# Designing a minibinder for a uracil-DNA glycosylase-like protein

The target is a uracil-DNA glycosylase-like domain-containing protein from Ktedonobacterales.

Target sequence: MRILQPKVVLLVGTMAIEAFCGKIKLEDCIGSYIDADGTLFLPLPHPSGVSRWLNDPAHKKLHQRALMLLADWRNRYNL

Starting binder: MKISDEEFDKMMKEAIEKYRKKREEGLLYVAVDESVLKMSYEEKKKAFEELFNILKSDEPEYKKAEAYADLLYLIVGSAEEN

Predicted complex (target, then binder):
């Protein structure tokens, strides 16, 4: 009768991402996700720095992929 | 684009409540940097306005993941658990 552990964890900002993923460039992890024991982890950039990070067109694509994943999971898992 | 303080306060209240419910249901957790938790009201509003500009770049994947999950459930239940 216990509530299950979270289905989705959002990792927001470099420190949170590094705590889980290790030292990695944001461009190498944002836009993908990690499935760890049935829990889905989604790296996301720091919200105050999003526009600066998005000045690079490649980063815009990565951010868009991350948002598409989030949208899919919000629909699928009622987030 | 700019959002009025009144409109932002309304969005904030709604997002905080939404996050509390999702967390209570065991569906979602948001882990953030300390610097994210310490964002001022003005920094949160600016971040939301910048995200709003991304939305107007005209892609409703599904309303850009519903306003970036209501700007991370307005910044994690307004700086802490409930």
């Amino acid at each position: 009768m216990r509530i299950l552990q979270p289905k989705v964890v959002l990792l927001v900002g470099t420190m949170a991402i590094e705590a889980f993923c290790g030292k990695i460039k944001l461009e190498d992890c944002i836009g993908s996700y990690i499935d760890a024991d049935g829990t889905l982890f989604l790296p996301l950039p720091h919200p105050s720095g999003v526009s600066r990070w998005l000045n690079d067109p490649a980063h815009k694509k990565l951010h868009q992929r991350a948002l598409m994943l989030l949208a899919d999971w919000r629909n699928r898992y009622n987030l | 684009m700019k959002i009025s303080d009144e409109e932002f306060d309304k969005m904030m209240k709604e997002a905080i409540e939404k996050y509390r419910k999702k967390r209570e249901e065991g569906l979602l957790y948001v882990a953030v940097d300390e610097s994210v938790l310490k964002m001022s009201y003005e920094e949160k509003k600016k971040a939301f306005e910048e995200l709003f500009n991304i939305l107007k770049s005209d892609e409703p994947e599904y309303k850009k993941a519903e306003a970036y999950a209501d700007l991370l459930y307005l910044i994690v239940g307004s700086a802490e658990e409930n």

All structures here are computed, as is every judgment of whether a change strengthens, weakens or preserves binding; nothing is measured.

## The binder's fourth helix and the approach to its strand

Round 1 changes the binder's proline 60 to glutamate, glutamate 61 to alanine and leucine 72 to isoleucine, all in the fourth helix. Predicted affinity rises. Neither residue at 60 holds a target contact, position 61 trades a brush with target Ala71 for one with Gln64, and position 72 loses target Val12. Elsewhere, binder Asp33 reaches target His46, and binder Asp58 hydrogen-bonds to Gln64. No single change can be credited, and all three enter the parent sequence.

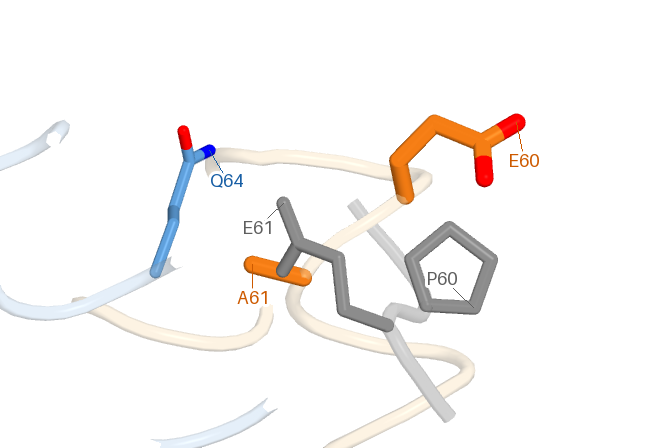
Glutamate 61 to alanine and proline 60 to glutamate near target Gln64, with old side chains gray, new ones orange and target residues blue. Here and below, any dashes link polar atoms that lie close in one sampled model; the discussion ignores those that don't recur across predictions.

Round 2 changes glutamate 24 to aspartate in the first helix and leucine 27 to phenylalanine in the following loop. Predicted binding is weaker, and both are dropped. Position 24 has no lasting contact either way, and Phe27 keeps the backbone hydrogen bonds to target Lys7 and Val8, so the contacts leave the decline unexplained.

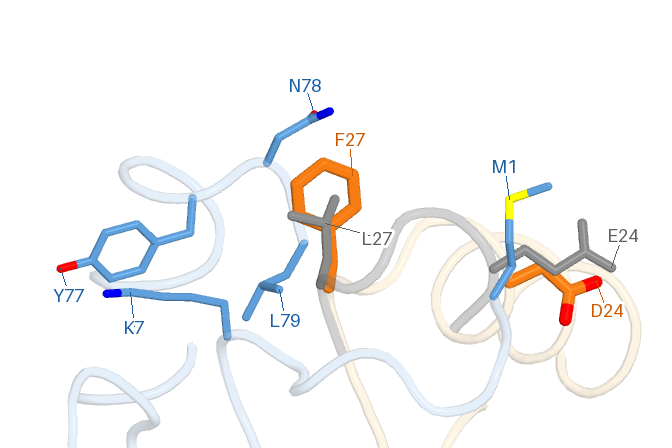
Leucine 27 to phenylalanine and glutamate 24 to aspartate, with target Lys7, Tyr77, Asn78 and Leu79.

Round 3 changes glycine 77 to leucine in the fourth helix. This is predicted to be helpful and joins the parent sequence. Glycine made no steady contact, whereas leucine rests against target Pro47. Covering that nonpolar ring probably helps, as may leucine's greater preference for a helix. Binder Glu59 also gains a salt bridge to target Lys60 and a hydrogen bond to Gln64, while binder Leu27 loses its bond to Lys7.

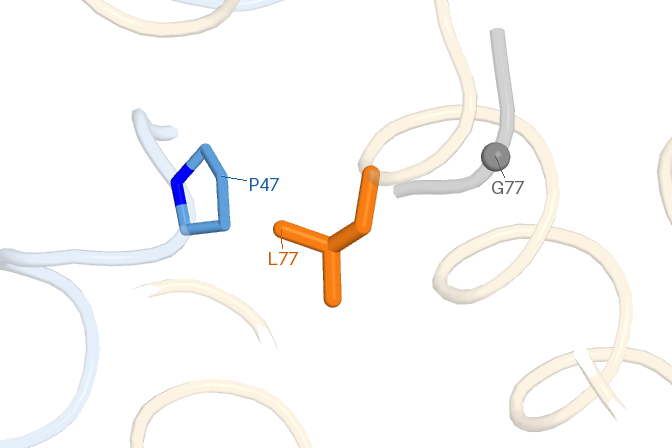
Glycine 77 to leucine beside target Pro47.

Round 4 changes the neighboring valine 76 to asparagine. Predicted affinity falls, so valine stays. It lay against target Val12 and Pro47, and asparagine holds neither. A polar amide seems a poor match for this hydrophobic patch.

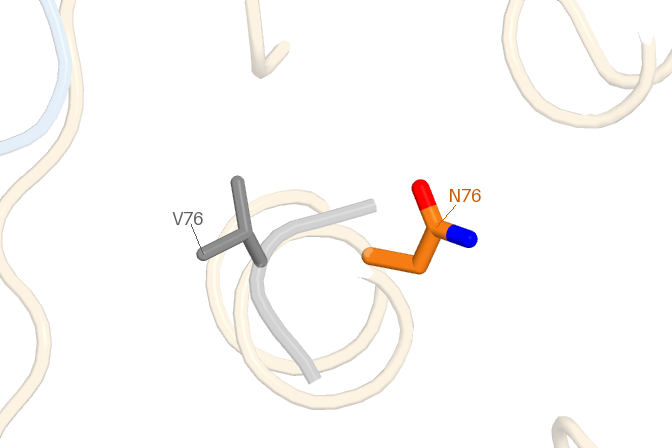
Valine 76 to asparagine, with no target residue near enough to draw.

## The strand and the helices beside it

Round 5 changes leucine 28 to methionine in the strand, along with alanine 65 to glutamate and tyrosine 73 to leucine in the fourth helix. The set is predicted to be harmful and is discarded. Met28 leaves target Val8 and Leu10 for Leu79, Glu65 gives up alanine's contact with target Leu67, and Leu73 lacks the hydroxyl to preserve tyrosine's hydrogen bond to target His63. Any of these losses could matter.

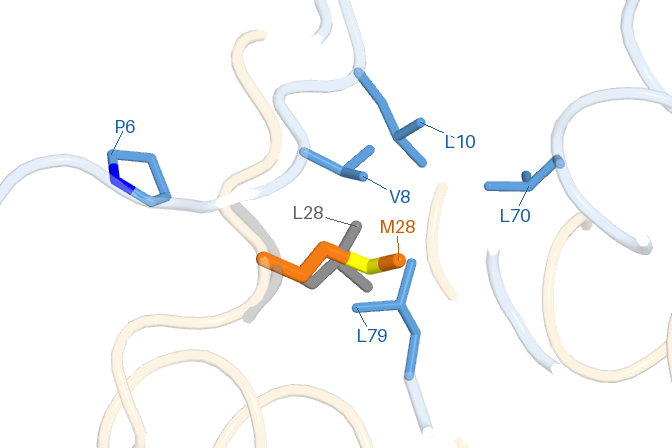
Leucine 28 to methionine among target Val8, Leu10 and Leu79.

Round 6 changes tyrosine 29 to phenylalanine and alanine 31 to valine in the strand, and tyrosine 62 to serine in the fourth helix. Predicted binding weakens, leaving the parent sequence as it was. The strand keeps its backbone pairing. Phe29 loses target Val9, while Val31 adds target Leu11 and Phe20. Little Ser62 retains none of tyrosine's contacts with target Lys60, His63, Gln64 and Leu67. The extra packing at 31 is not enough to rescue this combination.

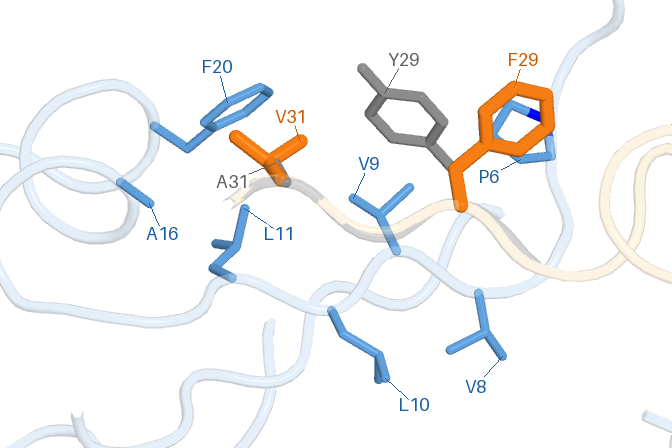
Tyrosine 29 to phenylalanine and alanine 31 to valine, with target Pro6, Val9, Leu11 and Phe20.

Round 7 changes leucine 51 to valine in the third helix and tyrosine 73 to serine. Predicted affinity falls sharply, and neither is kept. The shorter Val51 still meets target Val50 but not Pro47, and Ser73 does not reach target His63. Both replacements of Tyr73 lose that histidine, suggesting that the long ring and its hydroxyl matter, although neither is tested alone.

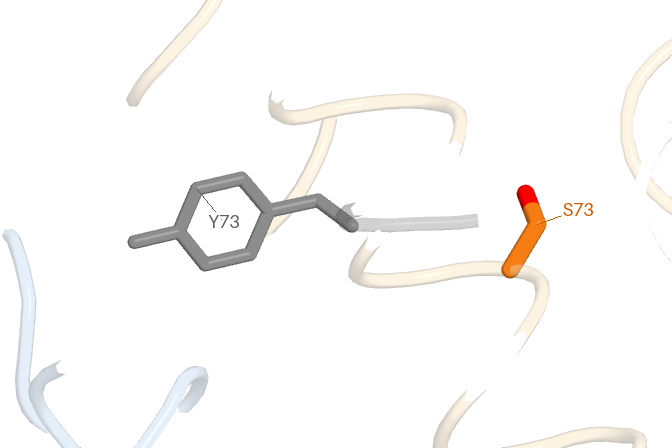
Tyrosine 73 to serine, with no target residue within drawing range.

Round 8 changes leucine 27 to phenylalanine by itself. Predicted binding is much weaker, so leucine remains. Phe27 keeps the backbone bond to target Val8 and adds one to Lys7, but the binder shifts. Its Leu51 leaves target Pro47 and Val50, the Glu59 salt bridge breaks, and its Lys18 approaches the like charge of target Arg74. The bulky ring may disturb how the binder sits, which could also account for round 2.

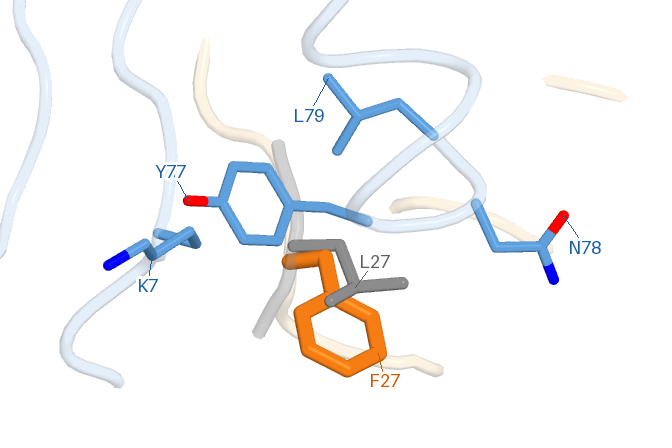
Leucine 27 to phenylalanine near target Lys7, Tyr77, Asn78 and Leu79.

Round 9 changes tyrosine 29 to phenylalanine, aspartate 33 to glutamate just past the strand, and leucine 55 to asparagine in the third helix. Together they are predicted to be very harmful and are set aside. Phe29 preserves tyrosine's contacts this time. Glu33 still hydrogen-bonds to the backbone of target Thr14 and Met15, but misses Ala16. Asn55 grazes target Gln64 where leucine grazed Leu67. The binder moves on the target, perhaps because a polar residue at 55 unsettles its own helix packing.

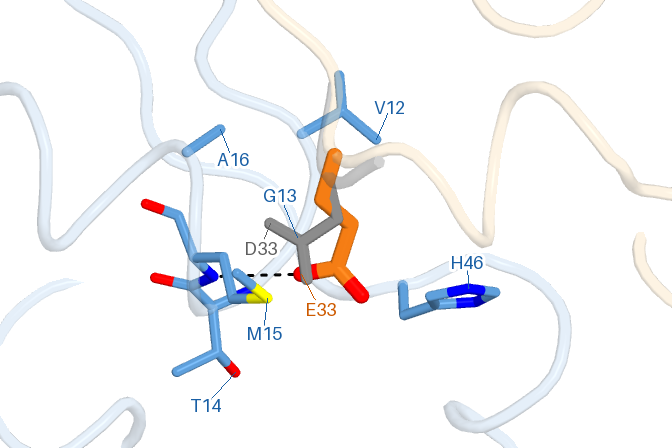
Aspartate 33 to glutamate beside target Thr14, Met15, Ala16 and His46.

Round 10 changes lysine 22 to glutamine in the first helix and tyrosine 29 to arginine. Predicted affinity declines, and the pair is dropped. Arg29 maintains the strand pairing and the contacts with target Pro6 and Val9. Lys22 had hydrogen-bonded to the backbone of target Asn78 and leaned on Leu79, whereas the shorter, neutral glutamine only skims Leu79. That lost anchor is a plausible cause, though arginine may contribute.

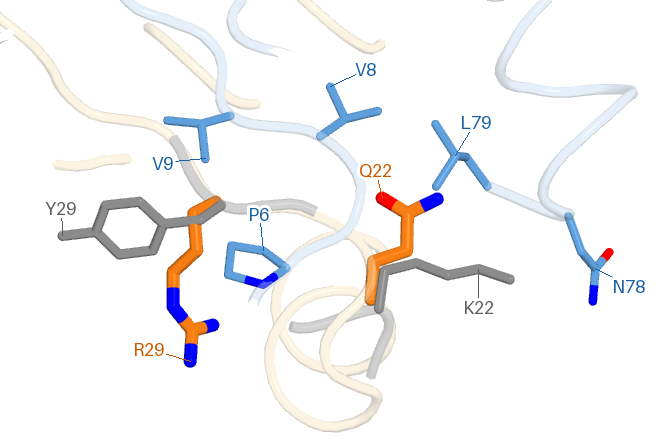
Tyrosine 29 to arginine and lysine 22 to glutamine, with target Pro6, Val9, Asn78 and Leu79.

## Along the target's helix and strand

Round 11 changes tyrosine 62 to aspartate and isoleucine 72 to phenylalanine. Predicted binding is weaker, and neither carries forward. Asp62 loses tyrosine's whole footprint on the target helix. Ile72, which in the current parent sequence lies against target Leu10 and Leu70, gives way to a ring that holds neither. Hydrophobicity alone seems insufficient at 72, so shape probably matters too.

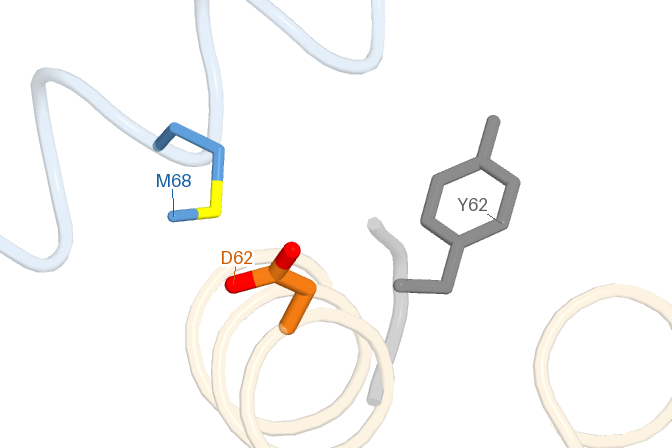
Tyrosine 62 to aspartate, with target Met68.

Round 12 changes leucine 27 to phenylalanine, leucine 28 to valine and tyrosine 62 to glutamate. Predicted affinity drops steeply, so all are discarded. Phe27 again adds the backbone bond to target Lys7. Val28, like methionine before it, exchanges target Val8 and Leu10 for Leu79, and Glu62 finds no stable partner. Since Phe27 alone brings a large predicted loss, the cost of the other two is unclear.

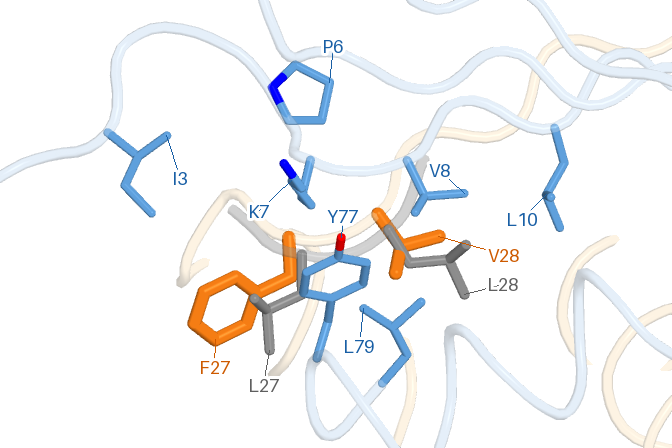
Leucine 27 to phenylalanine and leucine 28 to valine, with target Lys7, Val8, Leu10 and Leu79.

Round 13 changes alanine 69 to glutamine in the fourth helix. It is predicted to be harmful, and alanine stays. The alanine methyl sat against target Leu67, a contact glutamine fails to keep, and binder Glu59 loses target Lys60 and Gln64. This close approach between helices appears to suit a small nonpolar side chain.

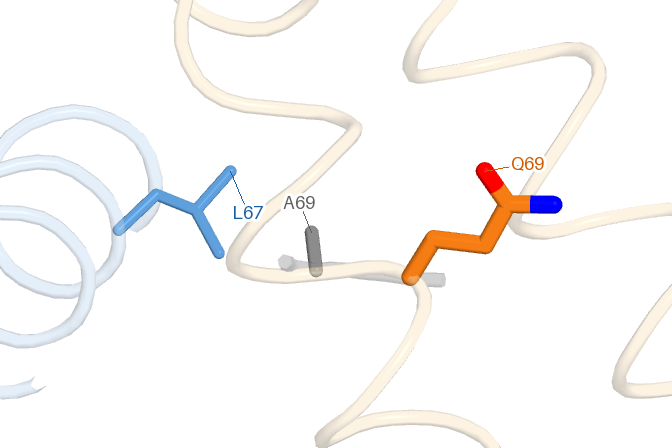
Alanine 69 to glutamine next to target Leu67.

Round 14 changes alanine 31 to glycine and alanine 65 to isoleucine. The pair is predicted to be harmless but brings no clear gain, so the parent sequence stands. Gly31 keeps the backbone bonds to target Leu10 and Val12. Ile65 extends alanine's contact with target Leu67 to Met68 and Ala71, while binder Leu51 loses target Pro47 and Val50. Gains and losses may cancel.

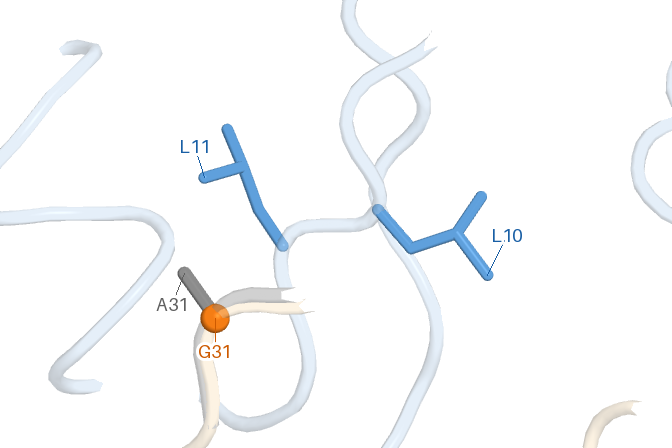
Alanine 31 to glycine alongside target Leu10 and Leu11.

## The Pro47 patch and the surrounding interface

Round 15 changes valine 76 to isoleucine and alanine 79 to leucine, in the loop after the fourth helix. Predicted binding is stronger, and both enter the parent sequence. Ile76 meets the same target residues as valine, Val12 and Pro47, while binder position 79 has no steady contact before or after. Isoleucine's extra carbon may fill the patch more fully, but no new contact confirms this, and the changes are not tested separately.

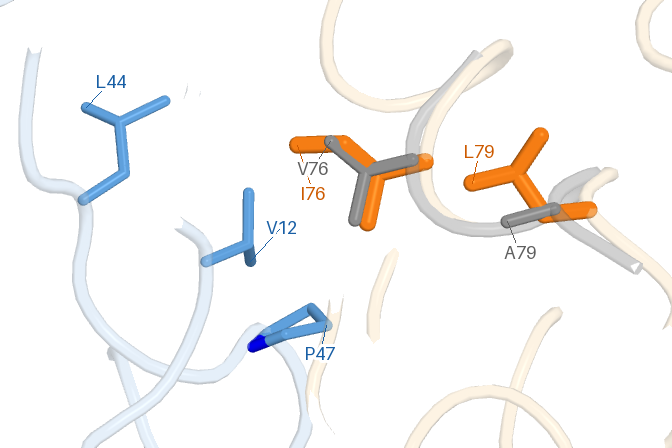
Valine 76 to isoleucine and alanine 79 to leucine, with target Val12, Leu44 and Pro47.

Round 16 changes alanine 31 to valine, isoleucine 76 to glutamine and leucine 77 to arginine. Predicted affinity falls a long way, and none is kept. Val31 again reaches target Leu11 and Phe20, but Gln76 and Arg77 abandon the Val12 and Pro47 patch, and the binder shifts. Together with rounds 3 and 4, this suggests that the patch needs nonpolar cover.

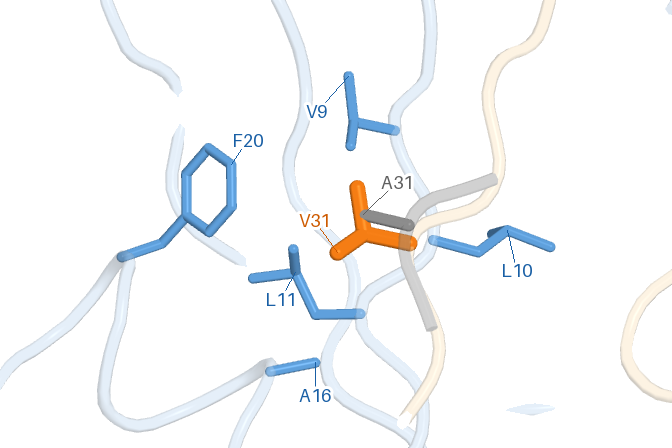
Alanine 31 to valine near target Leu11, Ala16 and Phe20.

Round 17 changes tyrosine 62 to isoleucine. Predicted binding is about the same, and tyrosine is retained. Ile62 merely brushes target Met68, giving up the His63 hydrogen bond and the contacts with Lys60, Gln64 and Leu67. Binder Glu59 also loses its partners, while binder Ala65 gains Met68. Tyrosine's contacts therefore look dispensable, at least with a hydrophobic replacement, and their loss alone may not explain earlier declines.

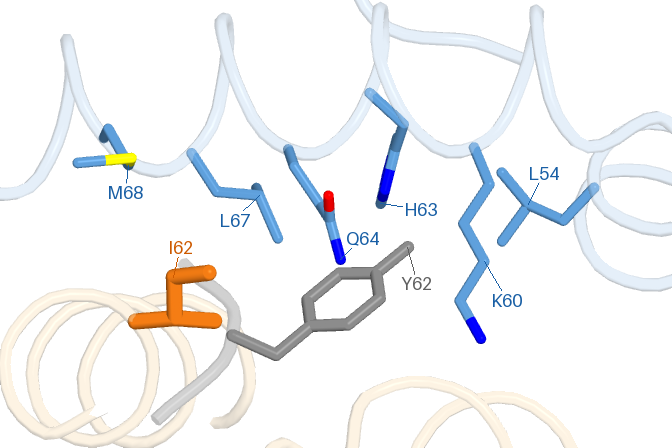
Tyrosine 62 to isoleucine, with target Lys60, His63, Gln64, Leu67 and Met68.

Round 18 changes alanine 31 to aspartate, tyrosine 62 to serine and isoleucine 72 to aspartate. These are predicted to be strongly harmful and are dropped. Asp31 keeps its backbone bonds, Ser62 has no lasting contact, and Asp72 trades target Leu10 and Leu70 for a salt bridge with Arg74. The binder is displaced despite that bridge. Placing charges beside the target's hydrophobic strand is probably costly.

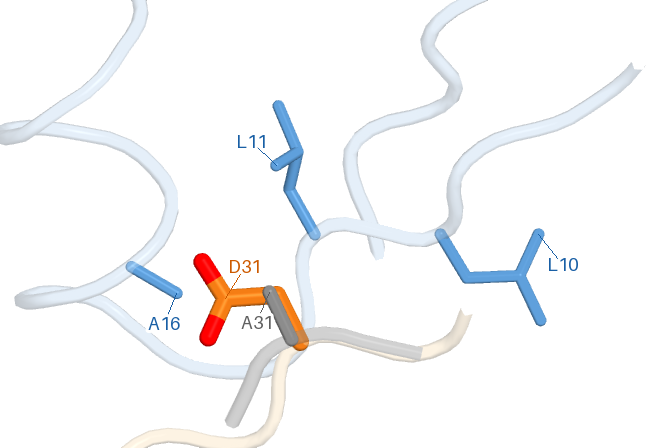
Alanine 31 to aspartate near target Leu10, Leu11 and Ala16.

Round 19 changes aspartate 33 to glutamine. It is predicted to be harmless, with no clear benefit, so aspartate stays. Glutamine keeps the hydrogen bonds to the backbone of target Val12, Thr14 and Met15 and the contacts with Gly13 and His46, losing only the bond to Ala16. Neither that bond nor the negative charge seems essential, so the same loss is unlikely to explain round 9 by itself.

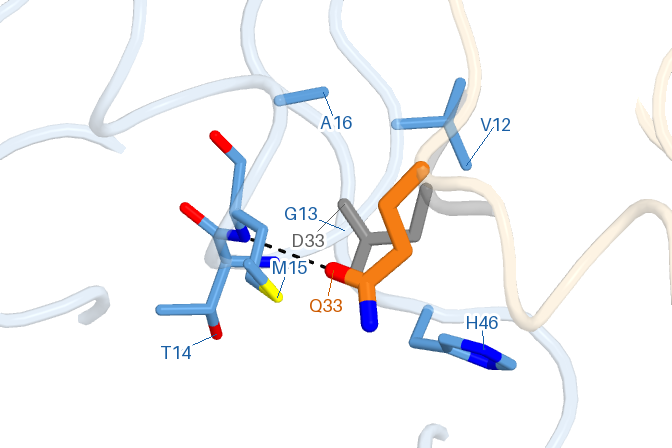
Aspartate 33 to glutamine beside target Thr14, Met15, Ala16 and His46.

## What this target wants from a binder

The best design is the parent sequence from round 15, carrying Glu60, Ala61, Ile72, Ile76, Leu77 and Leu79. Its predicted binding is much stronger than that of the starting binder, and its interface is modelled with confidence.

Final binder: MKISDEEFDKMMKEAIEKYRKKREEGLLYVAVDESVLKMSYEEKKKAFEELFNILKSDEEAYKKAEAYADLIYLIILSLEEN

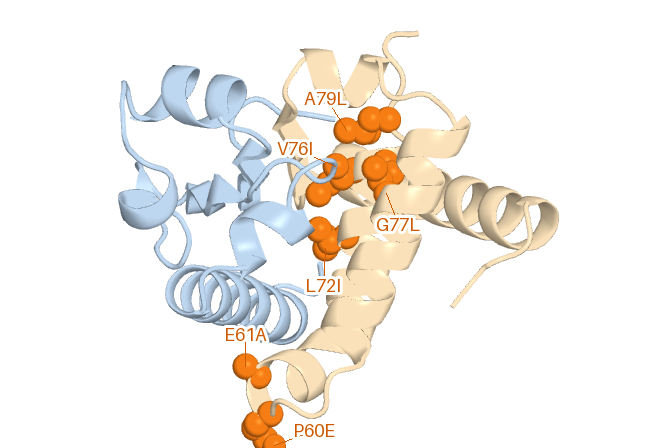
The final complex, with the target pale blue, the binder pale orange and side chains that differ from the start as orange spheres.

The predictions favor a binder whose residues 26 to 33 pair by backbone hydrogen bonds with the target from Lys7 to Val12. They favor leucine at binder position 27, with Leu28, Val30 and Val32 covering the target's hydrophobic strand. Position 31 can be alanine or apparently glycine, and position 33 can be aspartate or glutamine, bonding to the backbone of target Thr14 and Met15.

On the binder's fourth helix, the clearest predicted preferences are nonpolar side chains at 76 and 77, over target Val12 and Pro47, and a small one at 69, against target Leu67. Position 62 accepts tyrosine or isoleucine. Evidence from combined changes also supports keeping Ile72 against target Leu10 and Leu70, Tyr73 at target His63, and Lys22 at target Asn78.

The predictions argue against phenylalanine at 27, glutamine at 69 and polar residues at 76, and less directly against charges at 31, 72 and 77. An added hydrogen bond or salt bridge is no assurance of stronger predicted binding when hydrophobic packing is lost or the binder is displaced.